Shaping a nanobody against a Mesorhizobium DNA ligase

The target is an ATP-dependent DNA ligase from an unclassified Mesorhizobium, possibly a single domain of it: MDIIGVLREAGKPPMVLMADKGRYMGGAFVTFKADKRQALWDRVQGKVGAPPPKGMAKQKAEWLKPGLVGRVKFLKGEETLRHASLKDFREK

The starting binder is a nanobody of 115 residues: QLQLVESGGGLVQAGGSMRLSCAASRNIIDYDMGWHRQAPGKQRELVAKIRGGRTSYADSVKGRFTISRDNTKNTVYLQMNSLKVEDTAVYYCAALDMDIMRFYWGQGTQVTVSS

Computed backbone of the complex, before any changes:
């Protein structure tokens, strides 16, 4: 899935916002250890500055330029992306 | 909340130099600091970043721009040399808190390069 945004809400872990072929799919929590978290944020810093996707102008997030993709996993016992976690990322 | 205030922008002739400053409201040692710019009609782009002693630059400014920091003054600088008309933009200071993964932005300072 494409990583199209990042956000931090008070009292929650950092989150990446995910899309598939232009369709918003939901958020995934970022629970990486420090090294992998830094590697992700190095990529994010280079991609901030995109406008909000259509229909998402009210969602507060840092919106990202294309090219960052990630693999997500549902937490055990969860069936929705709202409990998903980011498992890996790469530039396409 | 971390506050960032840019200064040092203005009008400069092509080939000239300019130094931007970004004053932070608290200690910046644990932040990834960066300069971004947004030219008319374009999306905002990362120009330079500094974390600890490591720096990186966009290809379009390598060899001409230098980012530096003075932790005792909580200030980040962008030295811009050999300026081109294409460098005309609003320049924003940014801080990334690596513990909570949150971005902070300054208000921007206009740099205009005339030929």

The site centers on a helical stretch of the target bearing Arg37, Gln38, Trp41, Asp42, Val44 and Gln45. Around it lie the target's Val6, Arg8, Pro14, Val48 and Glu62, so nonpolar surface mixes with charges of both signs. Numbering runs sequentially along each chain, without an antibody scheme.

All structures and outcomes here are computed, and no experiment supports them. Each variant is built on, and compared with, the best design so far, called the parent sequence.

The first variant combines D32P in CDR1, R51Y in CDR2 and M101I in CDR3, and it ranks far worse. In the parent sequence, binder Asp32 and Arg51 hydrogen-bond to target Gln45 and Gln38 respectively, while binder Met101 lies against target Pro14, Arg37 and Trp41. The variant cannot be placed reliably, so its contacts are unknown.

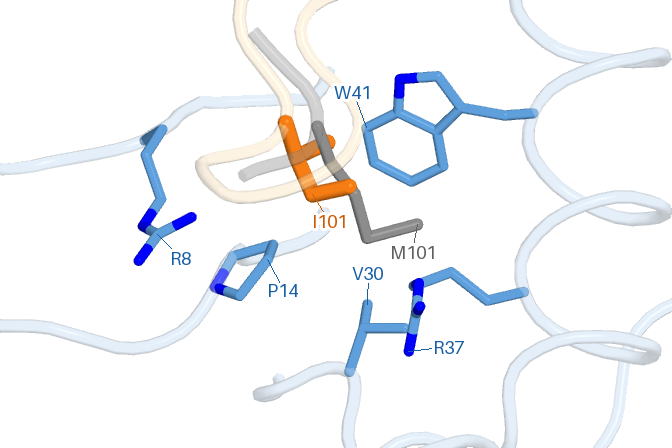
M101I overlaid on the parent's pose near target Pro14, Arg37 and Trp41, with the old side chain gray, the new one orange and target residues blue. The close-ups each come from a single predicted structure, whose polar contacts are dashed; the text follows the consensus of the predictions, so the two can differ.

With L96H, M101I and F103Y, computed binding drops sharply. All three original CDR3 residues touch target Trp41, and no dependable arrangement emerges without them. Histidine and tyrosine may put polar groups where nonpolar packing is preferred.

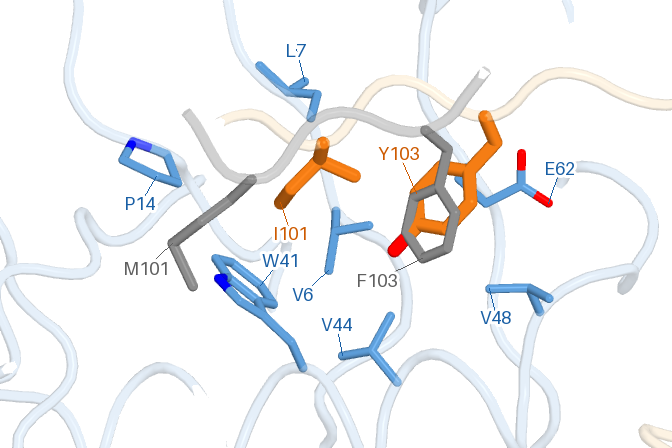
M101I and F103Y among target Pro14, Trp41, Val44 and Val48.

The calculation disfavors D32G, K49N and M98R together. The binder loses the hydrogen bond from Asp32 to target Gln45 and the salt bridge from its CDR2 Lys49 to target Asp42. Binder Arg51 now pairs with that aspartate, and the new Arg98 makes a backbone hydrogen bond with target Trp41, apparently without repaying the losses.

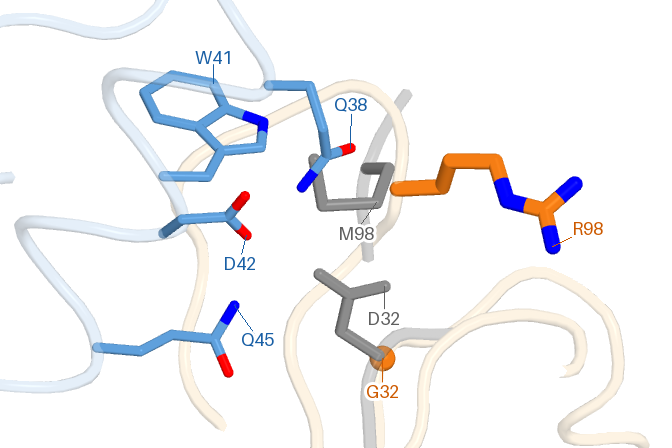
M98R and D32G beside target Gln38, Trp41, Asp42 and Gln45.

The CDR3 swaps M98L, I100T and M101V rank worse. The leucine reaches target Gln38 and Trp41 and the valine finds target Val6, but the threonine only grazes target Arg8, which the isoleucine held by packing and a backbone hydrogen bond. Binder Arg44, in the framework, also loses its salt bridge to target Glu62, suggesting that loop changes can shift the whole interface.

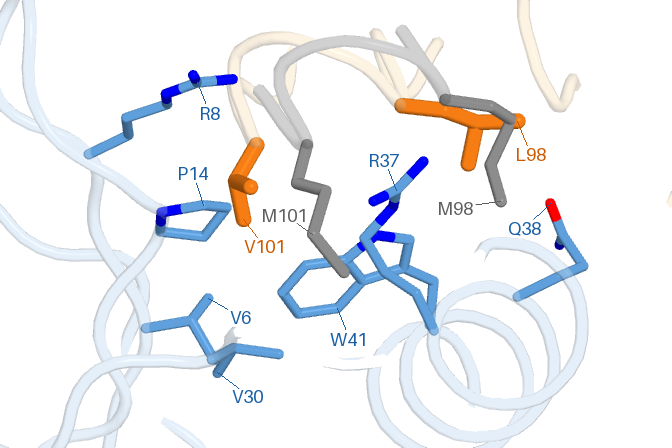
M101V and M98L with target Val6, Pro14, Gln38 and Trp41.

Combining R51I, I100E and M101D is predicted to diminish binding greatly. The replaced residues contacted target Gln38, Arg8 and the patch around Trp41, and the variant has no trustworthy placement. Burying an aspartate against that patch could be costly, since a carboxylate gives up water reluctantly.

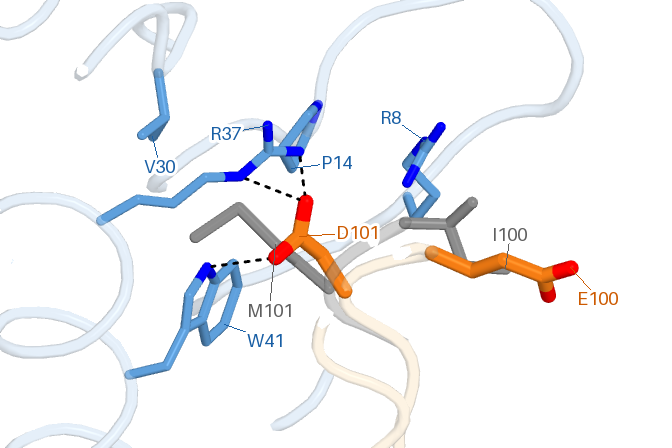
M101D and I100E near target Arg8, Pro14, Arg37 and Trp41.

The variant with L96D, M98A and R102M ranks far worse. Binder Leu96 rested on target Trp41 and Gln45, and binder Met98 on target Gln38, while binder Arg102 had no steady partner. The new complex is too uncertain to read, though charging one packing residue and truncating another are plausible causes.

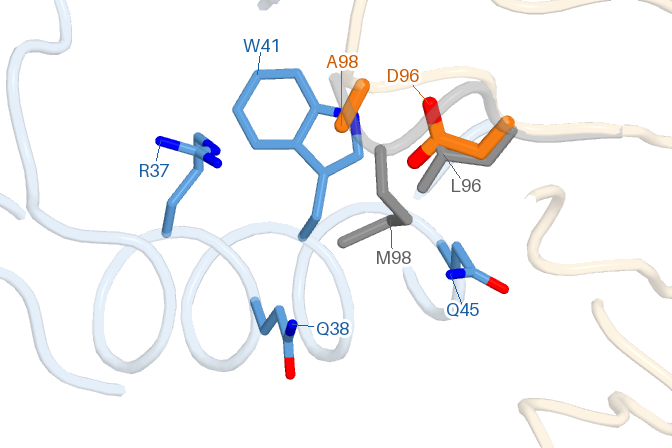
L96D and M98A overlaid on the parent's pose by target Gln38, Trp41 and Gln45.

With M101V alone, computed binding goes down. Valine keeps target Pro14 and Trp41 and trades target Arg37 for Val6, Leu7 and Arg8. Elsewhere, binder Asp32 loses its hydrogen bond, and the framework loses packing against target Gly49 and Pro51. A residue can gain neighbors while the interface as a whole suffers.

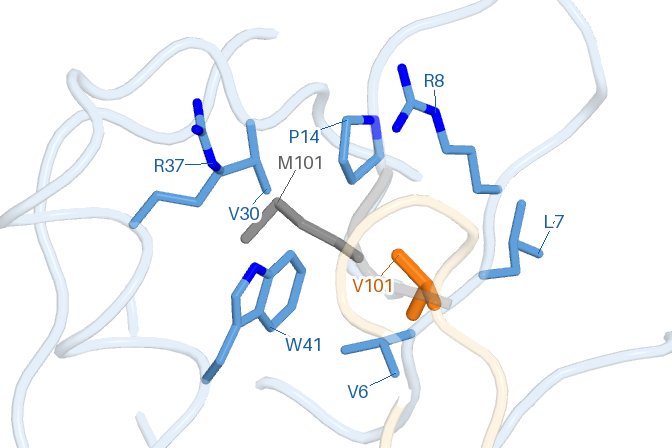
M101V among target Val6, Leu7, Arg8, Pro14 and Trp41.

M101I alone also ranks worse. Isoleucine touches target Pro14 and Trp41 but misses Arg37, and binder Phe103 leaves target Trp41. Valine and isoleucine both branch next to the backbone, a shape that may sit awkwardly at this point in CDR3.

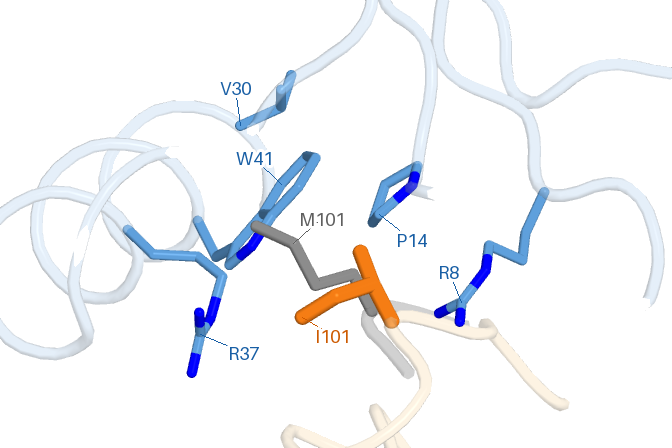
M101I beside target Pro14, Arg37 and Trp41.

The single swap D32S is predicted to boost binding. Binder Asp32 hydrogen-bonded to target Gln45 but sat close to another negative charge, target Asp42. Serine keeps the bond without the charge, and binder Arg51 exchanges its hydrogen bond to target Gln38 for a salt bridge with target Asp42. Relief of repulsion is the likely explanation. The earlier variant containing D32G also removed the charge, but gave up the hydrogen bond and binder Lys49 with it. Ser32 joins the parent sequence.

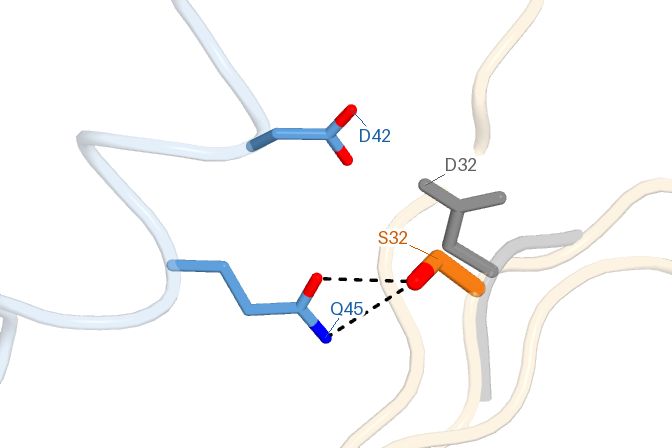
D32S with target Asp42 and Gln45.

Introducing S32R, G34R and D99R sends computed binding far down. Binder Ser32 bonded to target Gln45, binder Gly34 just brushed it, and binder Asp99 lay at the edge of target Arg37. No reliable complex results. Three long, positive side chains may crowd the helix or repel nearby arginines.

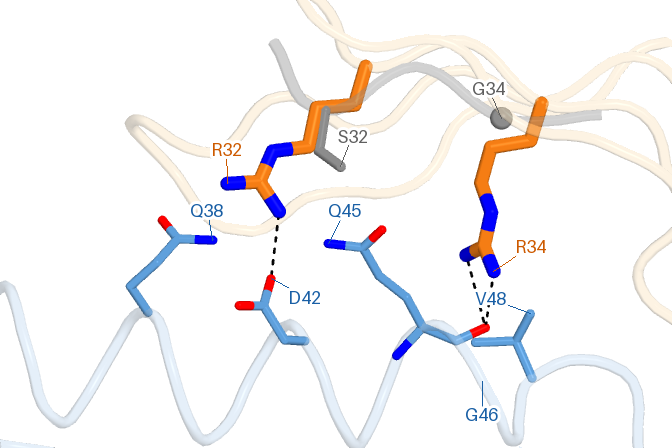
S32R and G34R near target Asp42, Gln45 and Gly46.

The set K49Q, I100L and F103L is strongly disfavored by the calculation. Glutamine lacks the charge that paired with target Asp42, and leucine replaces a ring that spanned target Trp41, Val44, Gln45, Val48 and Glu62. Either loss could matter, but the variant's position is too uncertain to tell.

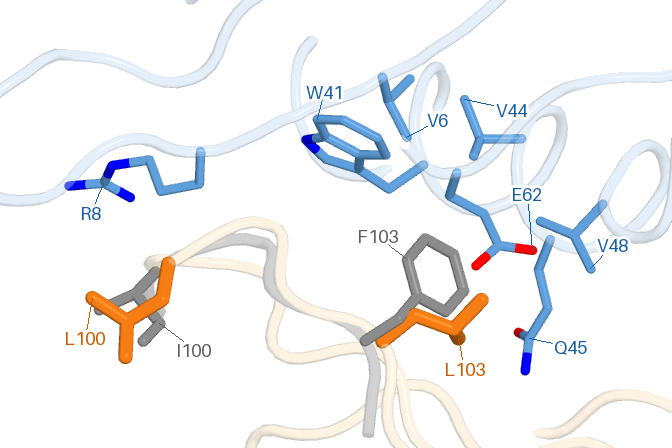
F103L and I100L with target Arg8, Trp41, Val44 and Val48.

Together, R51L, I100L and F103Y rank far worse. The swap at binder position 51 removes a charged partner of target Asp42, and tyrosine adds a hydroxyl to a closely surrounded ring. Again there is no credible placement from which to assign blame.

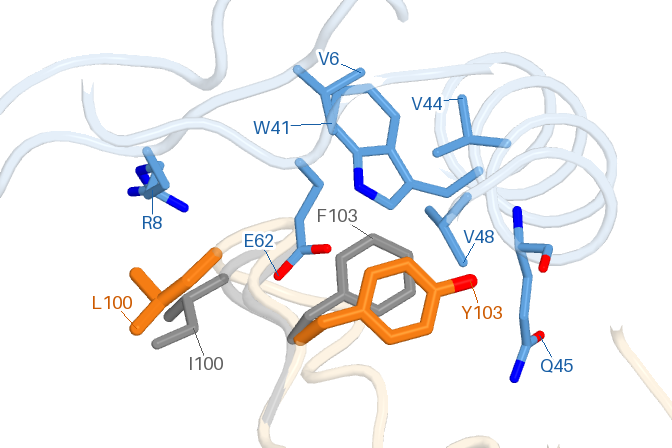
F103Y and I100L overlaid on the parent's pose near target Arg8, Trp41, Val48 and Glu62.

With I29D, I100T and R102I, computed binding goes up. Binder position 29, in CDR1, has no steady contact before or after. The threonine preserves the backbone hydrogen bond to target Arg8, and the new Ile102 packs against that same residue, where the old arginine had no lasting contact. Binder Lys49 also gains a hydrogen bond to the backbone of target Asp42. Replacing a positive charge with a nonpolar group beside target Arg8 plausibly helps, though no variant isolates it. All three swaps are carried forward.

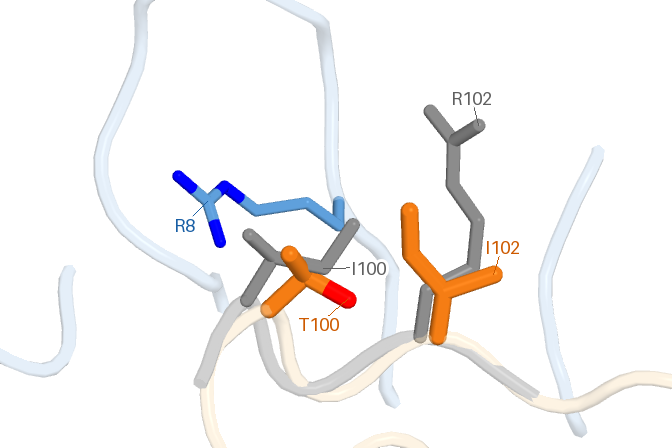
I100T and R102I beside target Arg8.

R51T, M98Q and F103K are predicted to diminish binding severely. In the current parent sequence, binder Arg51 engages both target Gln38 and Asp42, and binder Phe103 covers the surface around target Val44 and Val48. The variant finds no convincing fit, perhaps because it sacrifices a salt bridge while bringing a charge to nonpolar surface.

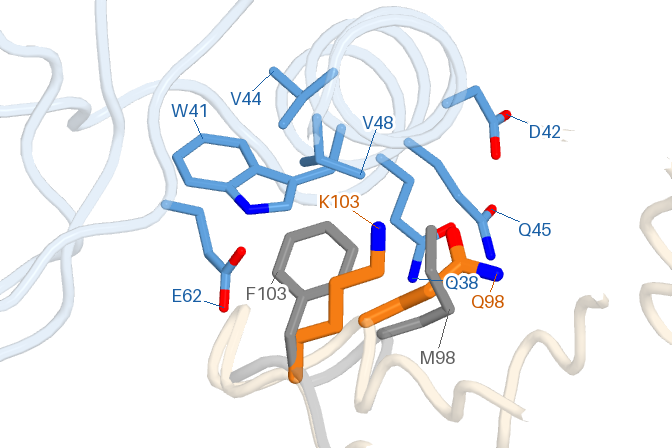
M98Q and F103K overlaid on the parent's pose by target Gln38, Trp41, Val44 and Val48.

A variant carrying L96V, T100Y and M101W ranks far worse. The tyrosine adds packing on target Arg8 and the tryptophan reaches target Val6 and Leu40, but the shorter valine lets go of target Gln45. Binder Ser32 loses its backbone hydrogen bond to that glutamine, and binder Arg44 loses its contacts with target Gly49 and Glu62. The bulkier loop may win local contacts at the expense of overall seating.

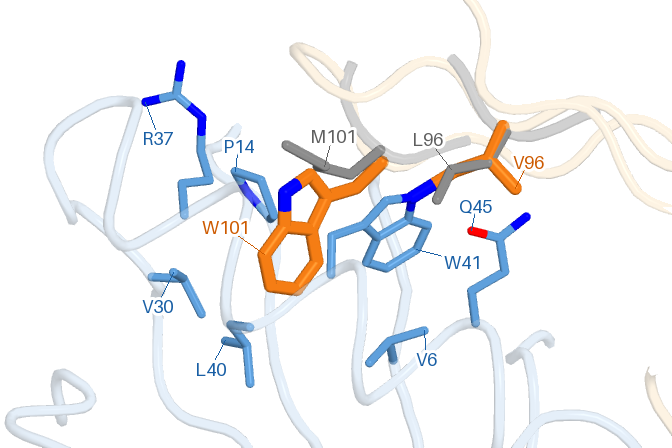
M101W and L96V among target Val6, Leu40, Trp41 and Gln45.

Computed binding goes down with R51T, T100E and I102Y. The glutamate forms a salt bridge with target Arg8, and the tyrosine maintains the packing there. Binder Thr51, however, holds neither target Gln38 nor Asp42, and binder Ser32 and Lys49 each lose a hydrogen bond to the helix. The new ion pair seems not to offset these losses.

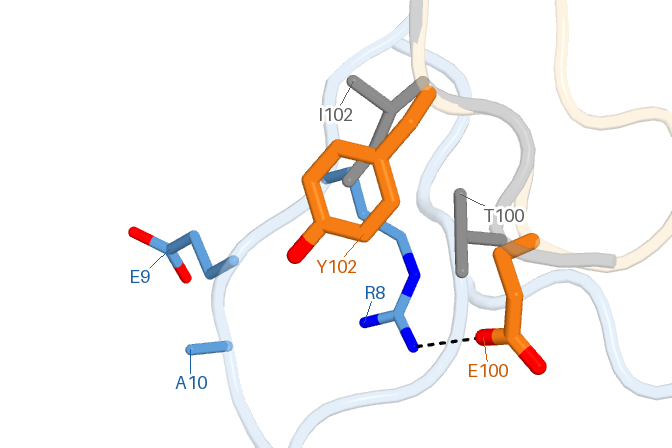
T100E and I102Y near target Arg8, Glu9 and Ala10.

The swaps S32T, M33H and M98N are disfavored. Binder Ser32 held target Gln45 through side-chain and backbone hydrogen bonds, whereas threonine, despite its hydroxyl, scarcely reaches it. Asparagine likewise only skims target Gln38, where methionine packed, and binder position 33 stays marginal. A looser hold on the helix is a reasonable reading.

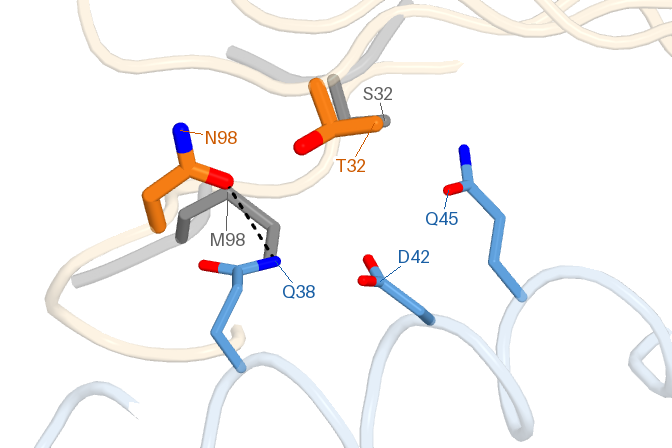
M98N and S32T beside target Gln38, Asp42 and Gln45.

With M98Q, T100Q and F103L, the design ranks far worse. The two glutamines preserve the existing contacts with target Gln38 and Arg8. Leucine keeps only target Glu62, abandoning Trp41, Val44, Gln45 and Val48, and binder Ser32 and Arg44 lose contacts too. This points toward the missing aromatic ring, although that swap is not tested alone.

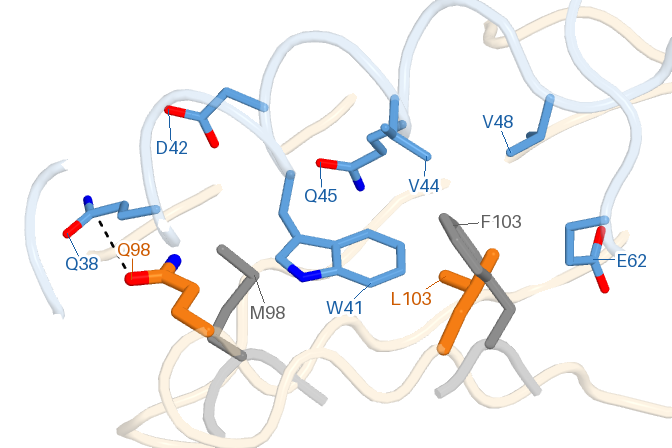
F103L and M98Q with target Gln38, Trp41, Val44, Val48 and Glu62.

The combination T100N, M101G and I102V is favored by the calculation. Asparagine packs against target Arg8 in place of the backbone hydrogen bond, and valine keeps its predecessor's contact there. Glycine surrenders nearly all of methionine's packing, but binder Met98 now reaches target Trp41, and binder Asp99 gains a backbone hydrogen bond to target Arg37. Other contacts lapse, including the salt bridge to target Glu62 and the contact of binder Phe103 with target Trp41. Glycine's flexibility may let the loop settle in a way that valine and isoleucine at 101 do not, though the credit cannot be divided among the swaps. All three are kept.

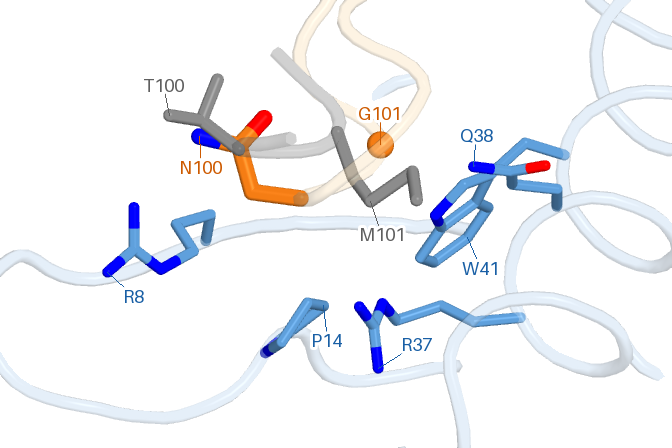
M101G and T100N near target Arg8, Pro14, Arg37 and Trp41.

This variant is the best overall. It differs from the start by I29D, D32S, I100N, M101G and R102V, ranks far better, and has a confidently predicted interface. Its sequence is: QLQLVESGGGLVQAGGSMRLSCAASRNIDDYSMGWHRQAPGKQRELVAKIRGGRTSYADSVKGRFTISRDNTKNTVYLQMNSLKVEDTAVYYCAALDMDNGVFYWGQGTQVTVSS

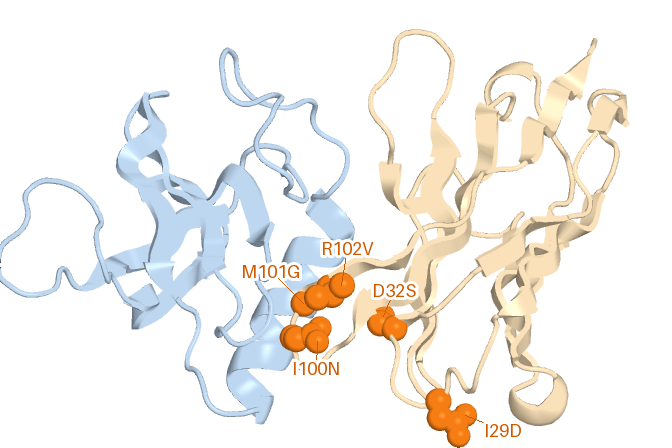
The whole final complex, with the target pale blue, the binder pale orange and the side chains that differ from the start as orange spheres.

The predictions favor a binder that matches the polar residues of the target helix. That means a small, neutral hydrogen-bonding serine at binder position 32 for target Gln45, and positive side chains at binder positions 49 and 51 for target Asp42. They also favor nonpolar cover along the helix: binder Leu96 and Met98 on target Trp41, and the ring of binder Phe103 over target Val44, Gln45 and Val48. The binder's framework residues Gln43, Arg44, Leu46 and Trp105 extend the interface but are never varied.

Within CDR3, the best-ranked arrangement has Asp99 salt-bridged to target Arg37, a glycine at 101, and modest, uncharged side chains at 100 and 102 against target Arg8. The calculations argue against an aspartate at binder position 32 and against valine or isoleucine at 101. Less directly, since the evidence comes from combined swaps, they discourage crowding CDR1 with arginines, removing either positive partner of target Asp42, or replacing binder Leu96 or Phe103.